Q: The target is glutathione S-transferase from Gammaproteobacteria: MQKPLLIIGNRNYSSWSLRAWLLLKAFNVDFDEQLVELFHPSARPTLEAHSPTGKVPILVYGEDNNKVTVWDTLAIAMHVNEYFTDIDIWTGIDKSNAEKRHNSQSRINSAYCQSIVAEMHSGLTGIRNEMPMNIRATAKIQPSSACLADITRIEDIFADCLKNCSADSFLFGDFTAADVFFAPVVLRLQTYADTSNITLQPLTKQYCQTMLNHPHIQAWQQSALTETRTIEEDEAGEILSVVGVLANK

The starting design is a 64-residue minibinder: MSEREKRLLELQEQVLEVLRDIYPEDEAEVLEQISDDTQIARAGDKIFKSEVSEDGIYKFIRIR

This is the structural model for those sequences.
Amino acid sequence: MQKPLLIIGNRNYSSWSLRAWLLLKAFNVDFDEQLVELFHPSARPTLEAHSPTGKVPILVYGEDNNKVTVWDTLAIAMHVNEYFTDIDIWTGIDKSNAEKRHNSQSRINSAYCQSIVAEMHSGLTGIRNEMPMNIRATAKIQPSSACLADITRIEDIFADCLKNCSADSFLFGDFTAADVFFAPVVLRLQTYADTSNITLQPLTKQYCQTMLNHPHIQAWQQSALTETRTIEEDEAGEILSVVGVLANK
Amino acid sequence: MSEREKRLLELQEQVLEVLRDIYPEDEAEVLEQISDDTQIARAGDKIFKSEVSEDGIYKFIRIR
């Protein structure tokens, strides 16, 4: 396969870009990335040149009549799993291990993984709307009942996945697309939960710490700290702290 | 002016640029230089303690 280009938006804010980027990194796909600063005047023409929706993320590879474009984060995950990975993203199992891949438990786990990925992709709009990703900040919000219900649902998912796991486990033991799709939730909770007096279950806190210790998530956060532009619509709540990197002296 | 004073004035302007970016509708002002790496600054009615690490990472903490 030709080396793909992943087109992403501002790392501080774009949860959908994080999901696509983290998927490619975690499953060892070699790719180039292009950052498009959202709300810059050039952003819309750039994105529309690649995708009919004009939205990030966008995965592009090939040339001329053989060019392939994939838009939408879930479509990217399915396409990458089919054509670009040696590891099955739904189970974390090497695709060459036929015995392990074909057992009943792997099928059950794969079905559950896909189901919660789809649930996170299509729903949980309370937390998505009220706790926009803002990696550089901590902030205080007044969460609605819908946001709190979403957090409860997410915590139930984490508890169900983790109830028999060791302290440093990902949702299915091995790293899967479930961890990818819930990674932005970890970062949202980091920005808003303590500062908004939202009490999280012990397993949720443990999982969040495991994910925050992940080298690729740390790398994404470090890159986000170098971004200076703010998107006012995504500066939710009362900002209590901001971290970043000063421009060169 | 000394090189130290020059660096502090440069740091103060960088702090103000960050605050103006975060709070574009508020006036920003450095109120006090506490140490070489720490200032008190405002954006409108909001008061922040600004800390800068040796590797150029800043942290603004709201104190009022």

How does it sit?

A: The structures and outcomes here all come from computed models of the complex, not from measurement. The binder's fourth strand pairs with a strand near the target's C terminus: Gly56, Tyr58, Phe60 and Arg62 form backbone hydrogen bonds with target Leu246, Gly244, Val242 and Leu240, respectively. On the binder's first helix, Gln14 meets target Leu246, while Asp21 and Ile22 lie against the target loop containing Thr228 and Thr230.

Q: The first trial gives the binder phenylalanine in place of Tyr58 and glutamate in place of Ile61. What happens?

A: Predicted binding is reduced. Phe58 keeps the backbone bond but loses tyrosine's contacts with target Val242 and Val243. Position 61 only grazes the target either way, so the missing hydroxyl may matter, though neither mutation is isolated.

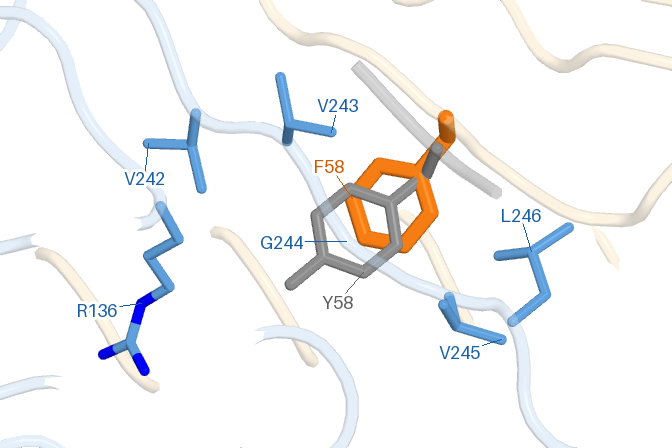
Phenylalanine in place of Tyr58 beside target Val242 to Leu246, with the old side chain gray, the new orange and target residues blue. The close-ups each come from a single predicted structure, whose polar contacts are dashed; a bond that most other predictions lack is treated as absent in the text.

Q: What about methionine in place of Gly56 and isoleucine in place of Arg62?

A: Computed binding drops sharply. The original residues hold the two ends of the strand pairing, but the variant cannot be placed reliably, leaving no contacts to explain the loss.

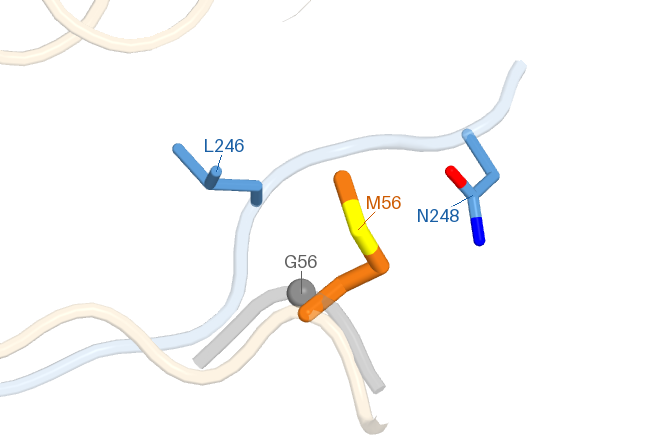
Methionine in place of Gly56, near target Leu246 and Asn248.

Q: And methionine in place of Gly56 with histidine in place of Arg62?

A: This is predicted to bind worse than the start. Both backbone bonds survive, Met56 rests against target Leu246, and His62 adds a hydrogen bond to the backbone of target Ile239. These added contacts don't explain the decline.

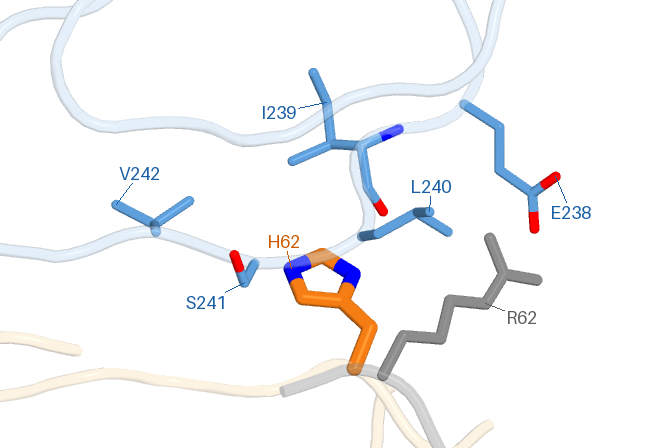
Histidine in place of Arg62, beside target Glu238 to Val242.

Q: How does tryptophan in place of Tyr23 fare with tyrosine in place of Phe60?

A: Computed binding goes down. Trp23 leans on target Ile239, which tyrosine only brushes, and Tyr60 keeps its backbone bond. However, binder Tyr58 loses contact with target Val242, so the larger rings may disturb nearby packing.

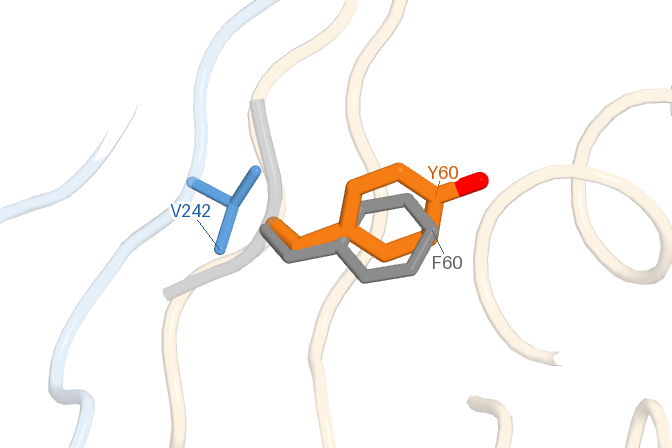
Tyrosine in place of Phe60, beside target Val242.

Q: What follows from glutamine in place of Tyr58 and tyrosine in place of Lys59?

A: Predicted binding is greatly reduced, with no dependable arrangement of the complex. Tyr58 originally lies along target Val242 to Leu246, and Lys59 against Val243. Losing the broad ring at 58 is a plausible cause.

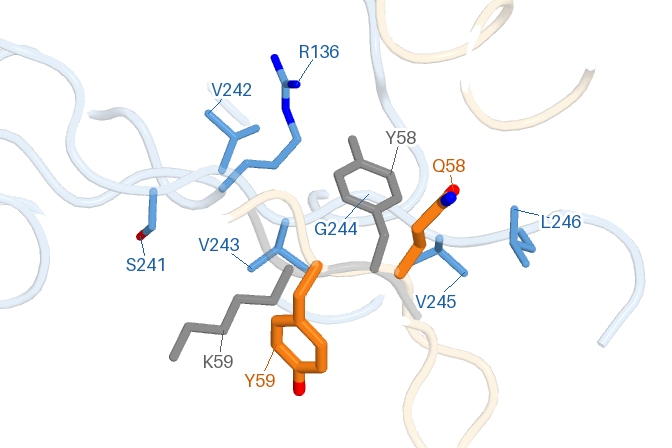
Glutamine in place of Tyr58 and tyrosine in place of Lys59, with target Ser241 to Leu246.

Q: This trial puts asparagine in place of Asp21 and leucine in place of Ile22. What changes?

A: It is predicted to bind better and becomes the best design so far. Asn21 stays against target Thr228, while the backbone hydrogen bond to target Thr230 passes from position 21 to 22. Leu22 keeps isoleucine's contacts and also reaches target Arg136. Leucine generally suits helices better, which may contribute.

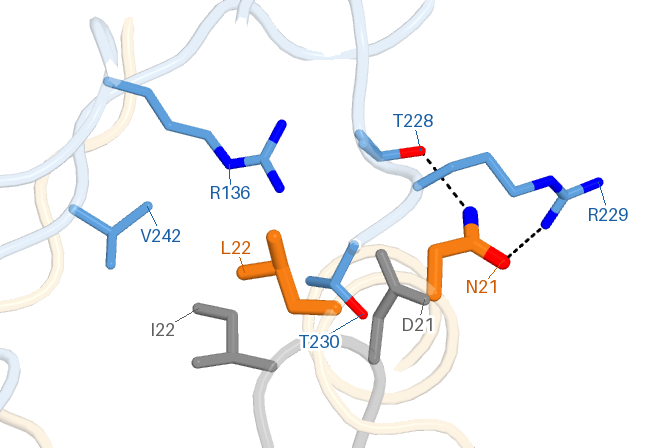
Asparagine in place of Asp21 and leucine in place of Ile22, with target Arg136, Thr228, Thr230 and Val242.

Q: Building on that, what about histidine in place of Leu22 and valine in place of Lys59?

A: Computed binding falls steeply, and the binder's placement becomes uncertain. A polar ring may be a poor substitute for leucine against the hydrophobic target Val242, though Val59 could share the blame.

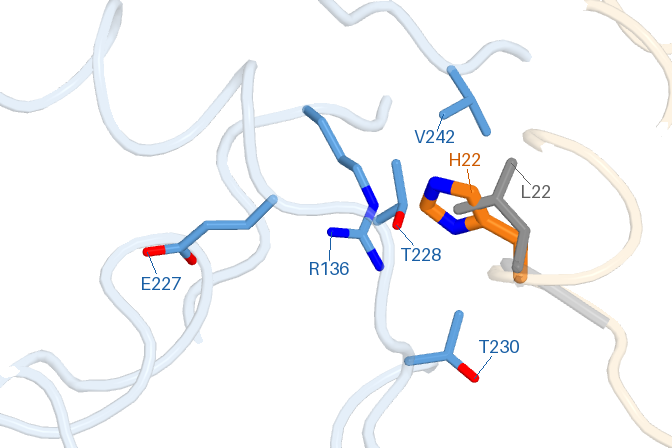
Histidine in place of Leu22, overlaid on the earlier design's pose near target Arg136, Thr230 and Val242.

Q: And valine in place of Ile61 with histidine in place of Arg62?

A: That is predicted to bind much worse. Position 61 remains peripheral, while His62 keeps arginine's contacts with target Leu240 and again bonds to target Ile239. Nothing in these contacts accounts for so large a loss.

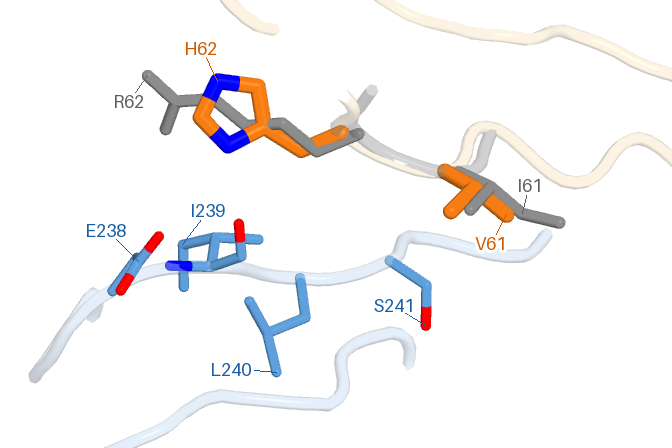
Valine in place of Ile61 and histidine in place of Arg62, beside target Glu238 to Ser241.

Q: What do valine in place of Leu22 and lysine in place of Ile57 do?

A: Predicted binding is reduced. Val22 still touches target Val242 but loses Arg136 and Thr230, suggesting that it is too short. Position 57 hardly engages the target before or after, and binder Arg62 gains a contact with target Glu238.

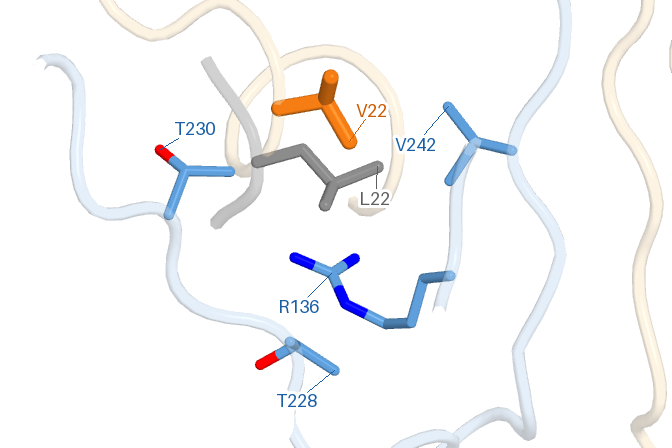
Valine in place of Leu22, with target Arg136, Thr230 and Val242.

Q: Suppose aspartate returns in place of Asn21, with histidine in place of Arg62?

A: Computed binding goes far down. Asp21 hydrogen-bonds to target Thr228 where asparagine simply rests against it, and His62 again bonds to target Ile239. The cause is unclear, but histidine at 62 has now accompanied a loss with three different partner mutations.

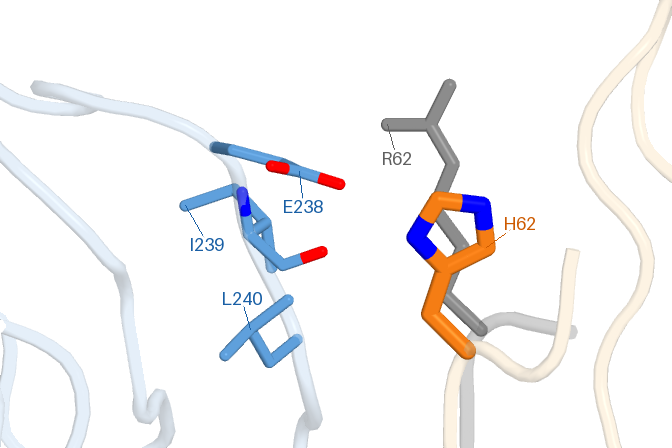
Histidine in place of Arg62, beside target Glu238, Ile239 and Leu240.

Q: How about glutamate in place of Lys59 and lysine in place of Arg62?

A: Predicted binding is improved, and both join Asn21 and Leu22 in the best design so far. Glu59 still touches target Val243 despite the reversed charge. Lys62 keeps the backbone bond to target Leu240 but no longer packs there. Binder Asn21 and Leu22 gain backbone-to-backbone bonds with target Arg229 and Thr230, and binder Tyr23 meets Thr230, so the benefit may lie in how the helix settles.

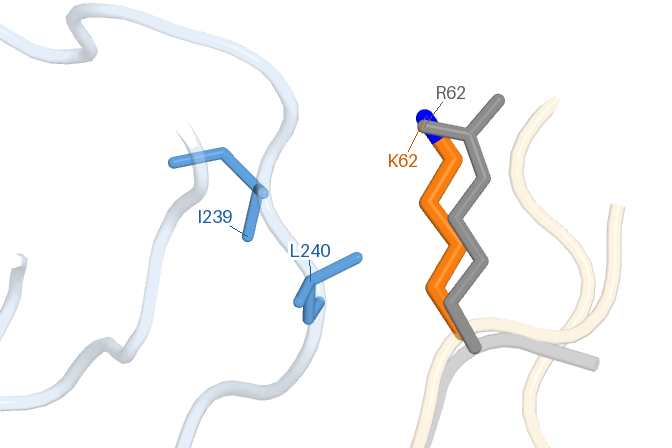
Lysine in place of Arg62, beside target Ile239 and Leu240.

Q: From there, what about threonine in place of Ile57 and phenylalanine in place of Tyr58?

A: The variant is predicted to bind worse. Position 57 trades target Val243 for Val245, while Phe58 keeps the backbone bond to target Gly244. This second decline with Phe58 hints that the hydroxyl is useful.

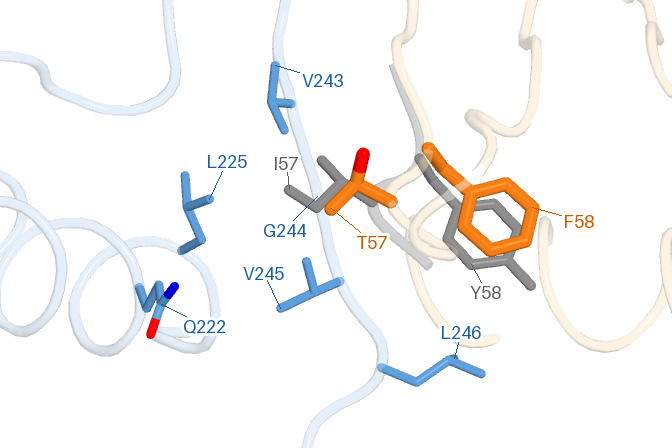
Threonine in place of Ile57 and phenylalanine in place of Tyr58, with target Val243 to Leu246.

Q: What happens with leucine in place of Glu59 and histidine in place of Phe60?

A: Computed binding goes down sharply, and no trustworthy model of the complex emerges. Beforehand, Glu59 sits against target Val243 and Phe60 against target Val242. Histidine may be too polar for that hydrophobic neighbor, but its effect cannot be separated from that of Leu59.

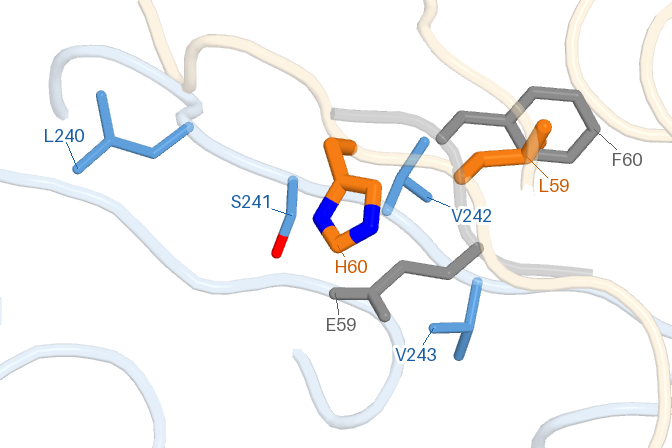
Leucine in place of Glu59 and histidine in place of Phe60, overlaid on the earlier design's pose beside target Leu240 to Val243.

Q: And tyrosine in place of Ile57 with isoleucine in place of Tyr58?

A: Predicted binding is much reduced. Tyr57 reaches beyond target Val243 to Leu225, Val245 and Leu246, and Ile58 adds a backbone bond to target Val245. But binder Gln14 and Glu17 lose target Leu246, and binder Val18 loses target Gly244. The strand's gains seem to come at the helix's expense.

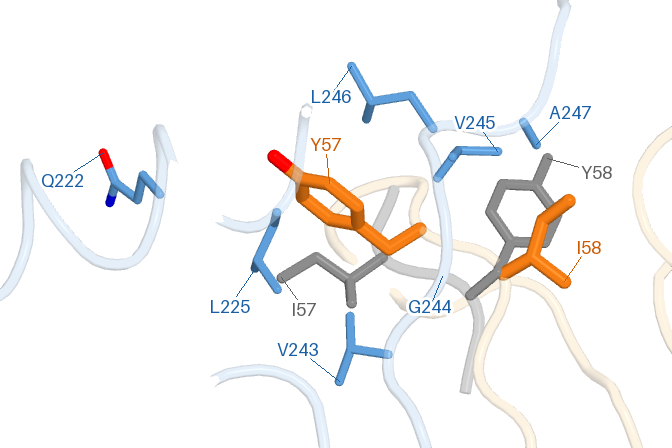
Tyrosine in place of Ile57 and isoleucine in place of Tyr58, with target Leu225 and Val243 to Ala247.

Q: What about serine in place of Gln14 and leucine in place of Phe60?

A: Computed binding goes up, and both mutations are kept. Ser14 only skims target Leu246, where glutamine rests firmly, and Leu60 keeps the backbone bond to target Val242 without phenylalanine's packing. The binder shifts: its Glu10 and Leu11 take over target Leu246 from Glu17 and Val18, Val18 also leaves target Gly244, and Glu17 hydrogen-bonds to target Thr228. The smaller side chains may give the helix room to reseat.

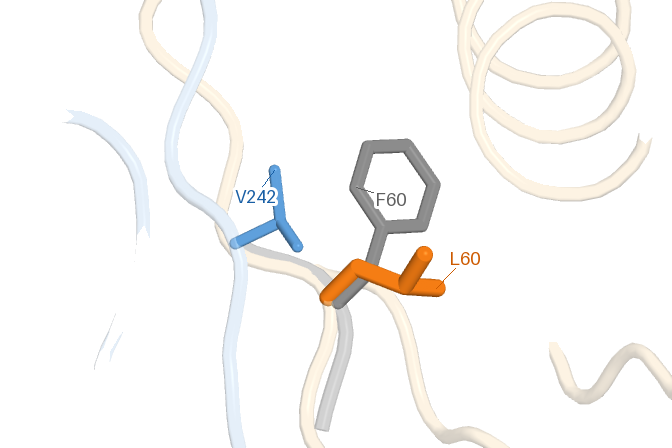
Leucine in place of Phe60, beside target Val242.

Q: Which design is best overall?

A: This last one, which is predicted to bind far better than the start: MSEREKRLLELQESVLEVLRNLYPEDEAEVLEQISDDTQIARAGDKIFKSEVSEDGIYELIKIR

It carries Ser14, Asn21, Leu22, Glu59, Leu60 and Lys62, and its interface is modelled with confidence.

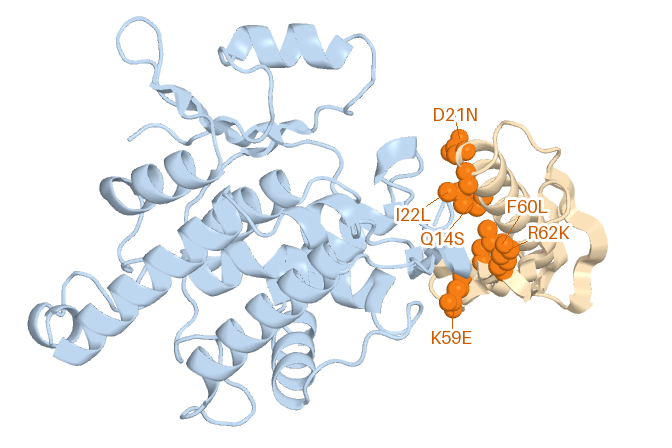
The whole final complex, with the target pale blue, the binder pale orange and the side chains that differ from the start as orange spheres.

Q: So what does this target want from a binder?

A: The predictions favor a strand whose positions 56, 58, 60 and 62 pair with the backbone of target Leu240 to Leu246. The preferred residues are glycine at 56, tyrosine lying along the target strand at 58, glutamate at 59, a moderately sized hydrophobic leucine at 60, and lysine at 62, which ends up in a salt bridge with target Glu238. On the helix, they favor a small residue at 14, a neutral polar asparagine at 21 against the target's threonine-bearing loop, and leucine at 22, which in the final model meets target Glu235 and Ile239.

They argue against replacing Tyr58, and against methionine at 56, valine at 22, or histidine at 22, 60 or 62. Since every trial pairs two mutations, these individual preferences remain inferences.